Substitutions in a minibinder against a bacterial NTF2 family protein

The target was a bacterial protein of the nuclear transport factor 2 family, possibly a single domain of it. The site lay mainly across its strands and neighboring loops.

Target sequence: MADDWVIVSWTGVSDKKQFLSFIESGDLTHSAMDMIAGTERVRIYGDTAILTGRVTNTAHYKGEEFPADEWTSDIFLKINGEWKCVLSHITPADKTKAN

Starting minibinder, 94 residues: MKSRKEKLEEVKDLLKEALEAALSGDDEGFDEAFDEIAEIARQVGSDPEFQNDMLSLLLDFAQELKDNGNEDVDERAERRVAQFLATLFWYSLL

The predicted pose of the binder on its target:
């Protein structure tokens, strides 16, 4: 992850420090992470790579479980010969529309 | 037991085999090389530095495949790479 990485969701933009502080606090953890088969895709455009897919998981916050089902995008740049993720985007999957 | 550096060199060698197989249409050789890479990743487990190095190697592989193999056969290889990248990235993030 690049130093200036951000994650974008319906709640806004979180930087690397904000995101990692939630994980490091121990109040937020994730389990049961699965990729929906057939949704994974990578595209290369020179020194840029874009990964997309659908991920399900269970978030655990202060002892409660919150299932999640989200479409994701991750953008990687090759910087000084090394690939780093610079941007992630998640959007909740619309189960009522996907039927 | 092999060191993490030695395991990373094995991954590099296996990716060379996978590239040659993909460019020659050897689907079985490609799948075998990637199966061995996946086993190495399981042996290392949750090691962030190794997972980041693996991620870089796989993206370099995808870049090389795109540059050298610009045909429909490349789509199958790209899908296999995408599955592995997604597993490595999201499990290493969380």
């Amino acid at each position: 992850m690049a130093d200036d990485w951000v994650i974008v969701s319906w709640t806004g933009v979180s930087d690397k420090k904000q995101f990692l502080s939630f994980i490091e606090s121990g109040d937020l953890t994730h389990s049961a992470m699965d990729m929906i088969a057939g949704t994974e895709r990578v595209r290369i455009y020179g020194d840029t790579a874009i990964l997309t897919g659908r991920v399900t998981n269970t978030a655990h916050y202060k002892g409660e479980e919150f299932p999640a089902d989200e479409w994701t995008s991750d953008i990687f740049l090759k910087i000084n010969g090394e690939w780093k993720c610079v941007l992630s985007h998640i959007t909740p999957a619309d189960k009522t529309k996907a039927n | 037991m092999k060191s993490r550096k030695e395991k990373l060199e094995e991954v590099k060698d296996l990716l060379k085999e996978a590239l040659e197989a993909a460019l020659s249409g050897d689907d079985e050789g490609f799948d075998e090389a990637f199966d061995e890479i996946a086993e190495i990743a399981r042996q290392v487990g949750s090691d962030p530095e190794f997972q980041n190095d693996m991620l870089s190697l796989l993206l370099d592989f995808a870049q090389e495949l795109k540059d050298n193999g610009n045909e429909d056969v490349d789509e199958r290889a790209e899908r296999r790479v995408a599955q592995f990248l997604a597993t490595l990235f999201w499990y290493s993030l969380l």

Structures and outcomes alike were computed, and none was tested by experiment. Each trial was built on and compared with the reference, the best design so far.

Trial 1 was mutant L55F, L94M; predicted target binding was preserved. In binder helix 3, Phe55 rested against target Phe76 as leucine had. At the binder's C-terminus, Met94 kept target Met33 but lost Phe19 and His30, apparently at little cost. The reference stayed.

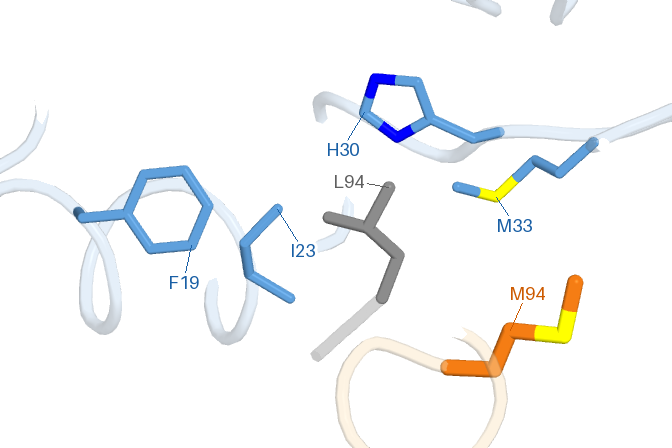
L94M beside target Phe19, His30 and Met33, with the old side chain gray, the new one orange and target residues blue. Only one of the repeated predictions is pictured each time, with dashes for its possible hydrogen bonds; the text counts only contacts that most of the models share.

Trial 2, E78D and L94Y, drew a computed call of no difference. Asp78 in binder helix 4 formed a salt bridge with target Arg43, while Tyr94 traded target Phe19 for Ile23. The terminal position seemed tolerant, and neither substitution was kept.

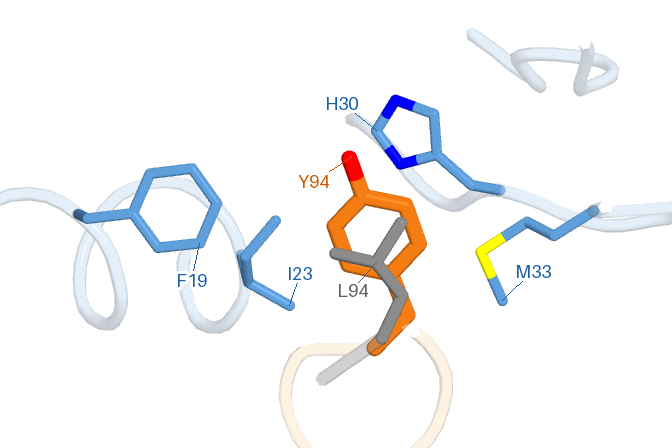
L94Y beside target Phe19, Ile23, His30 and Met33.

In trial 3, D60H and A62S severely compromised predicted affinity and were dropped. Both lay in helix 3, where Asp60 had paired with target Lys78 and hydrogen-bonded to Trp83, and Ala62 had touched target Ile44. The variant could not be placed reliably. Losing the charge pair or putting a hydroxyl against isoleucine might have been responsible.

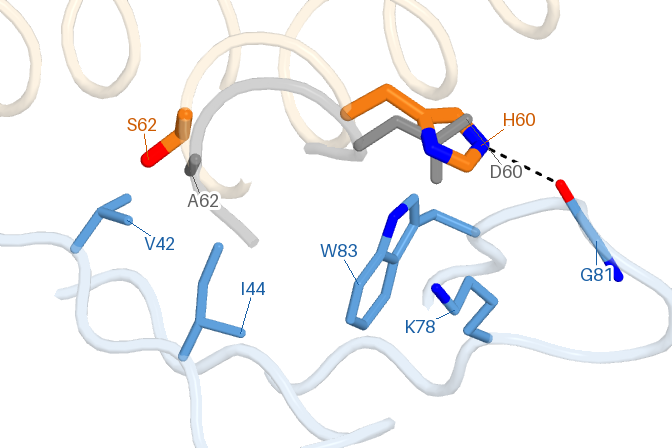
D60H and A62S with target Ile44, Lys78 and Trp83.

Trial 4 set the A62P, L85Y variant against the reference. Its modelled binding was judged worse, and it was discarded. Tyr85 in helix 4 gained a hydrogen bond to target Asp74, and Pro62 still touched target Ile44. However, the binder shifted, and its Gln63 lost hydrogen bonds to target Asp47 and the Gly46 backbone. Proline may have distorted the helix, or the bulky tyrosine may have displaced it.

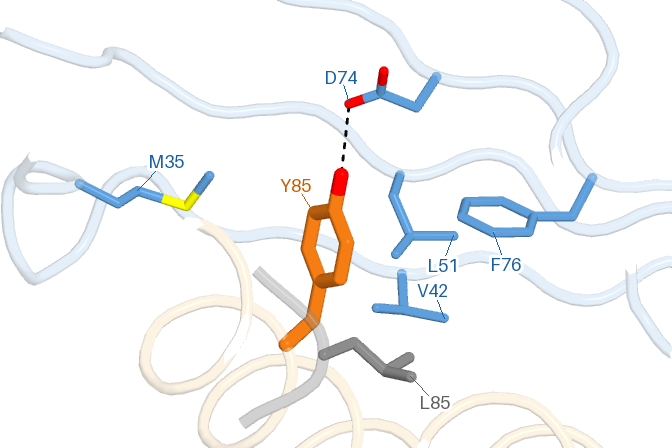
L85Y among target Met35, Leu51 and Asp74.

In trial 5, the binder with L55H, L59E and K66M was expected to bind far less avidly than the reference, which stayed. No dependable binding arrangement emerged. Leu55 had lain against target Phe76, Leu59 against Phe76 and Trp83, and Lys66 against Ile44. Burying glutamate among aromatic rings was a plausible cause, though it was not tested alone.

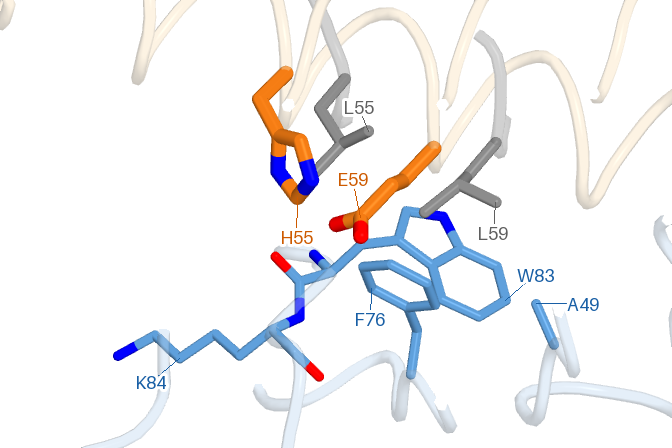
L59E and L55H near target Phe76 and Trp83, with the variant laid onto the earlier design's pose.

Trial 6 was mutant L59F, L93I; predicted binding was diminished, and the pair was dropped. Phe59 reached further, adding target Val42, Ile44 and Ala49, but binder Gln63 lost its hydrogen bonds to target Gly46, Asp47 and Lys78. Near the end of helix 4, Ile93 lacked leucine's contact with target Phe19. The added nonpolar contact apparently failed to offset these losses.

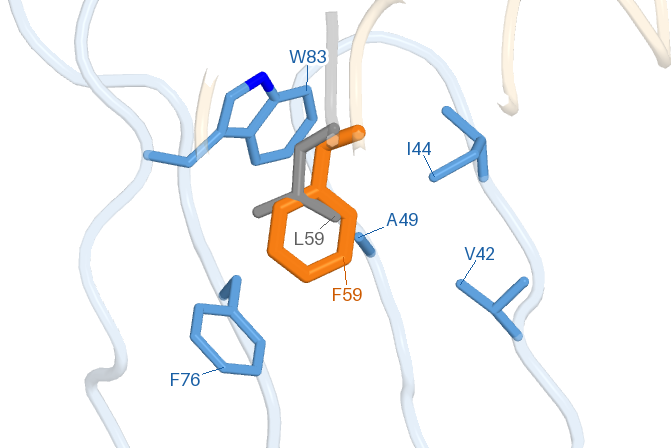
L59F among target Val42, Ile44, Ala49, Phe76 and Trp83.

Trial 7, N52Q, F84L and F89W, drew a computed call of better. Trp89 in helix 4 kept phenylalanine's contacts with target Asp74, Phe76 and Cys85, added Met1 and Leu51, and hydrogen-bonded to Asp74. An indole offers both a broad nonpolar face and an NH donor, which probably suited this mixed patch. The longer Gln52 in helix 3 reached the backbone of target Trp83, while position 84 made no lasting contact before or after. Credit could not be divided, and all three entered the new reference.

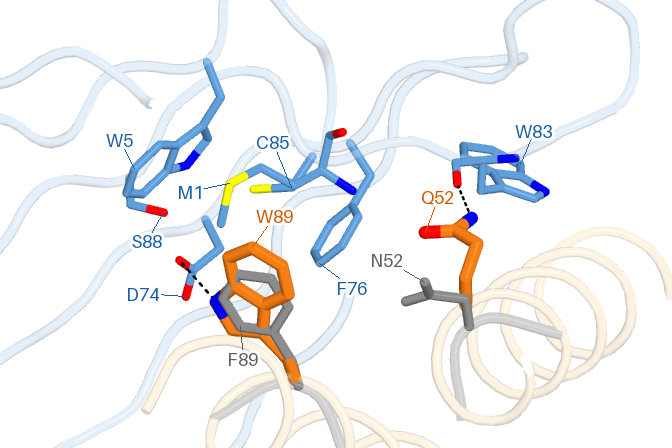
F89W and N52Q with target Met1, Asp74, Phe76, Trp83 and Cys85.

In trial 8, L59V, K66R and L94F sharply compromised predicted affinity and were not kept. The smaller Val59 lost target Phe76. Arg66 gave up lysine's contacts with target Ile44 and sat near the like-charged Arg43. Binder Ala62 also left Ile44, and Gln63 lost its bonds to target Asp47 and Lys78. Phe94 added target Phe19 and Ile23, which seemed little compensation for a loosened helix 3.

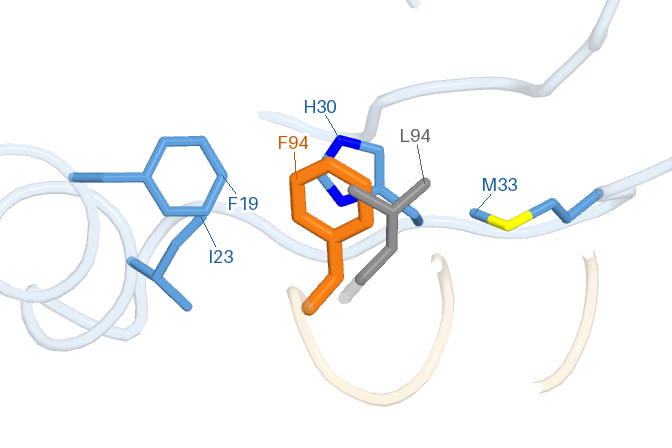
L94F beside target Phe19, Ile23, His30 and Met33.

Trial 9 weighed the Q83E, W90T variant against the reference. Its modelled binding was judged equivalent, so the reference stayed. Both positions lay in helix 4. Glu83 brought a like charge next to target Glu40, and Thr90 touched target Met33 where tryptophan had met Val55 and Thr72. The contacts did not explain why possible repulsion and a lost ring cost so little.

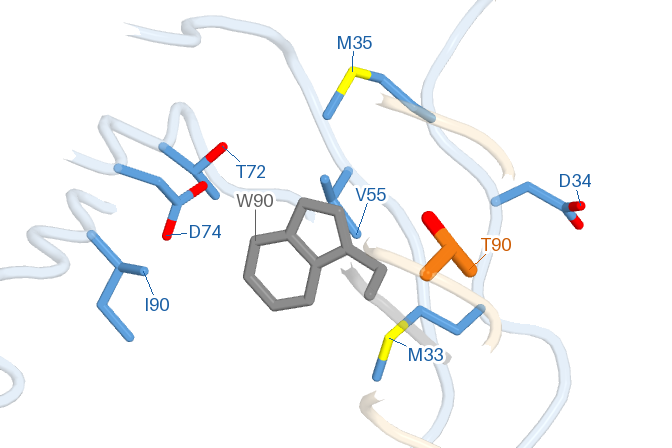
W90T near target Met33, Val55 and Thr72.

In trial 10, the binder with A82Y and A86Y was expected to bind about as avidly as the reference. These helix 4 alanines had faced target Glu40 to Val42, and Met35 and Leu51, respectively. Tyr82 spread to target Thr52 and Gly53, and Tyr86 reached Val55, but binder Trp89 lost its hydrogen bond to target Asp74. Gains and losses may have cancelled, and the alanines were retained.

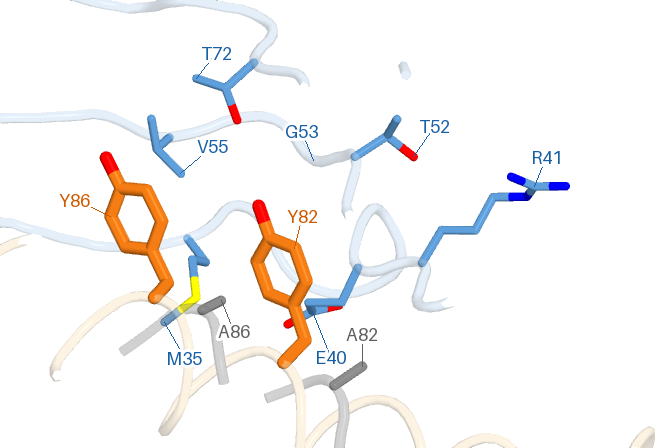
A82Y and A86Y with target Met35, Glu40, Thr52, Gly53 and Val55.

Trial 11 was mutant A86K, L94Q; predicted binding was enhanced. Lys86 kept alanine's contacts with target Met35 and Leu51, and added a hydrogen bond to Thr72 and a salt bridge with Asp74. Lysine's hydrocarbon stem and charged tip appeared to suit a nonpolar patch with an acid beside it. Gln94 touched target His30 and Met33 as leucine had, making Lys86 the likelier contributor. Both were carried into the new reference.

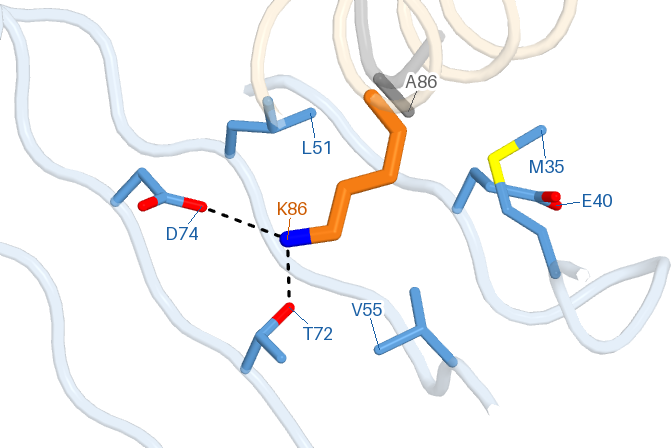
A86K among target Met35, Leu51, Thr72 and Asp74.

Trial 12, Q52L and K86D, drew a computed call of worse. Leu52 could not make glutamine's hydrogen bond to the target Trp83 backbone. Asp86 held only target Met35, losing the bonds to Thr72 and Asp74. This fitted a preference for positive charge there, although either substitution could have contributed. The reference stayed.

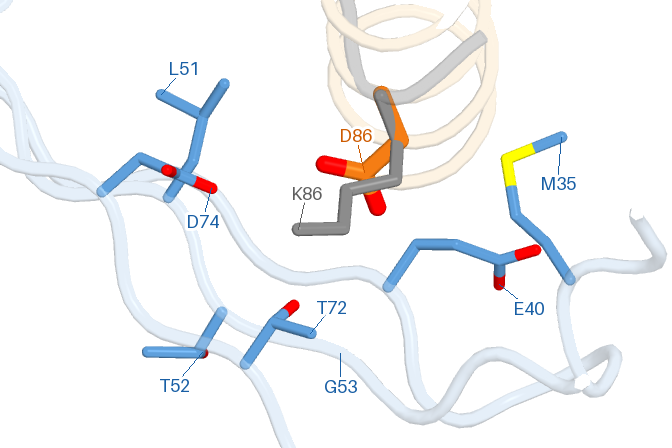
K86D with target Met35, Thr72 and Asp74.

In trial 13, K66R and T87S spared predicted affinity but were not adopted. Arg66 again approached target Arg43, this time keeping contact with Ile44, and Ser87 in helix 4 met target Met35, which threonine had only grazed. Arginine alone therefore seemed unlikely to explain trial 8, leaving L59V the stronger suspect.

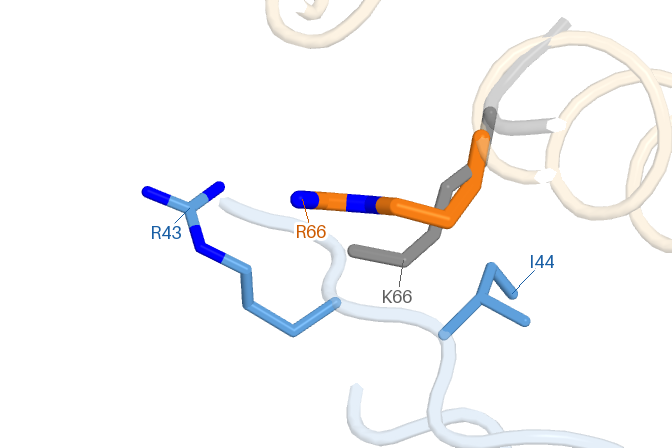
K66R beside target Arg43 and Ile44.

Trial 14 compared the G69P, Q83R variant with the reference. Its modelled binding was judged better. Gln83 had simply rested against target Glu40, whereas Arg83 formed salt bridges with Asp34 and Glu40 and hydrogen-bonded to the Met35 backbone. A long cationic side chain probably complemented this acidic loop. Pro69, in a binder loop, stayed clear of the target as glycine had, though it may have stiffened the loop. Both joined the new reference.

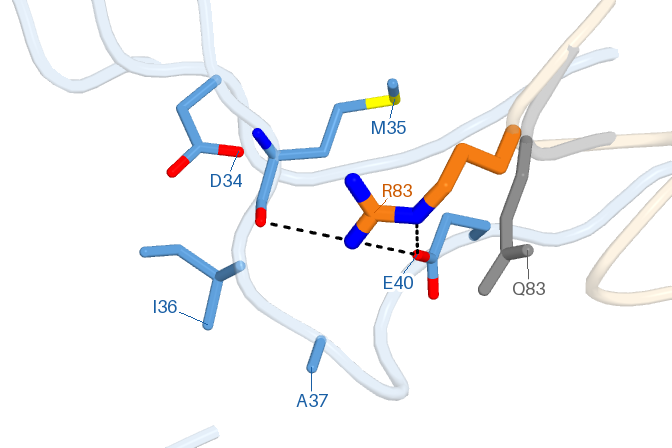
Q83R with target Asp34, Met35 and Glu40.

In trial 15, the binder with L59F and E78Q was expected to bind about as avidly as the reference, which stayed. Phe59 added target Val42 and Ala49, and Gln78 replaced a salt bridge to target Arg43 with a hydrogen bond. Unlike in trial 6, binder Gln63 kept its bonds, suggesting that phenylalanine could be accommodated here, though without evident benefit.

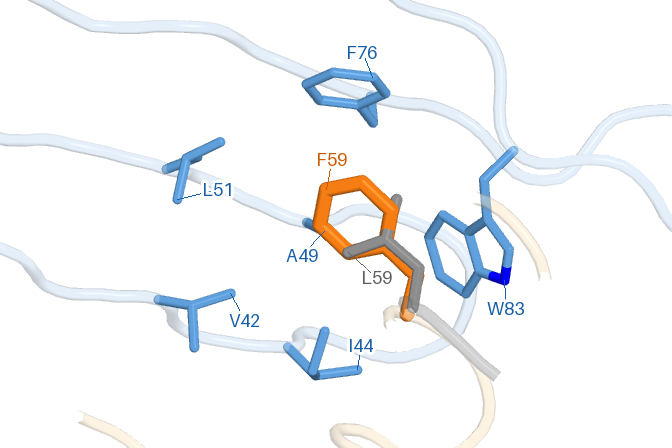
L59F among target Val42, Ala49, Phe76 and Trp83.

Trial 16 was mutant W90D, Q94L; predicted binding was diminished, and the pair was dropped. Trp90 had lain against target His30, Ser31 and Met33, whereas Asp90 lost these contacts and sat near the like-charged Asp74. Leu94 touched target His30 and Met33, as in earlier references. Since threonine had been tolerated at position 90, repulsion seemed a likelier cause than lost bulk.

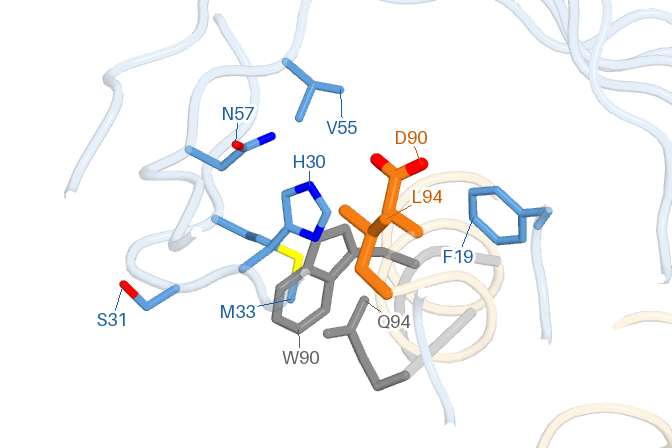
W90D and Q94L with target His30, Ser31 and Met33.

The best design came from trial 14 and carried N52Q, G69P, Q83R, F84L, A86K, F89W and L94Q. Its predicted binding was far better than that of the start, and its interface was modelled with confidence.

Final sequence: MKSRKEKLEEVKDLLKEALEAALSGDDEGFDEAFDEIAEIARQVGSDPEFQQDMLSLLLDFAQELKDNPNEDVDERAERRVARLLKTLWWYSLQ

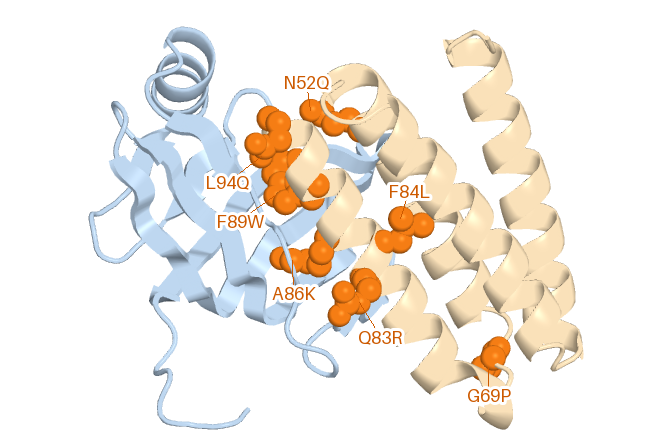
The final complex, with the target pale blue, the binder pale orange and side chains that differ from the start as orange spheres.

The predictions favored a binder that held the target with helices 3 and 4. On helix 3, they favored leucine or a similarly substantial nonpolar residue at 59 against target Phe76 and Trp83, Ala62 against Ile44, Asp60 paired with Lys78, and Gln63 bonding to Gly46, Asp47 and Lys78. Glutamine at 52 offered a bond to the target backbone. On helix 4, they favored long cations at 83 and 86, facing target Asp34, Glu40 and Asp74, and tryptophan at 89, combining nonpolar contact with a hydrogen bond to Asp74. Positions 78 and 94 appeared permissive.

The predictions disfavored variants with acids at 86 or 90, a charged or smaller residue at 59, replacements at 60 or 62, or broken Gln63 hydrogen bonds. Extra aromatic bulk at 82 and 86 brought no net gain. Because every trial combined substitutions, these preferences remained inferences.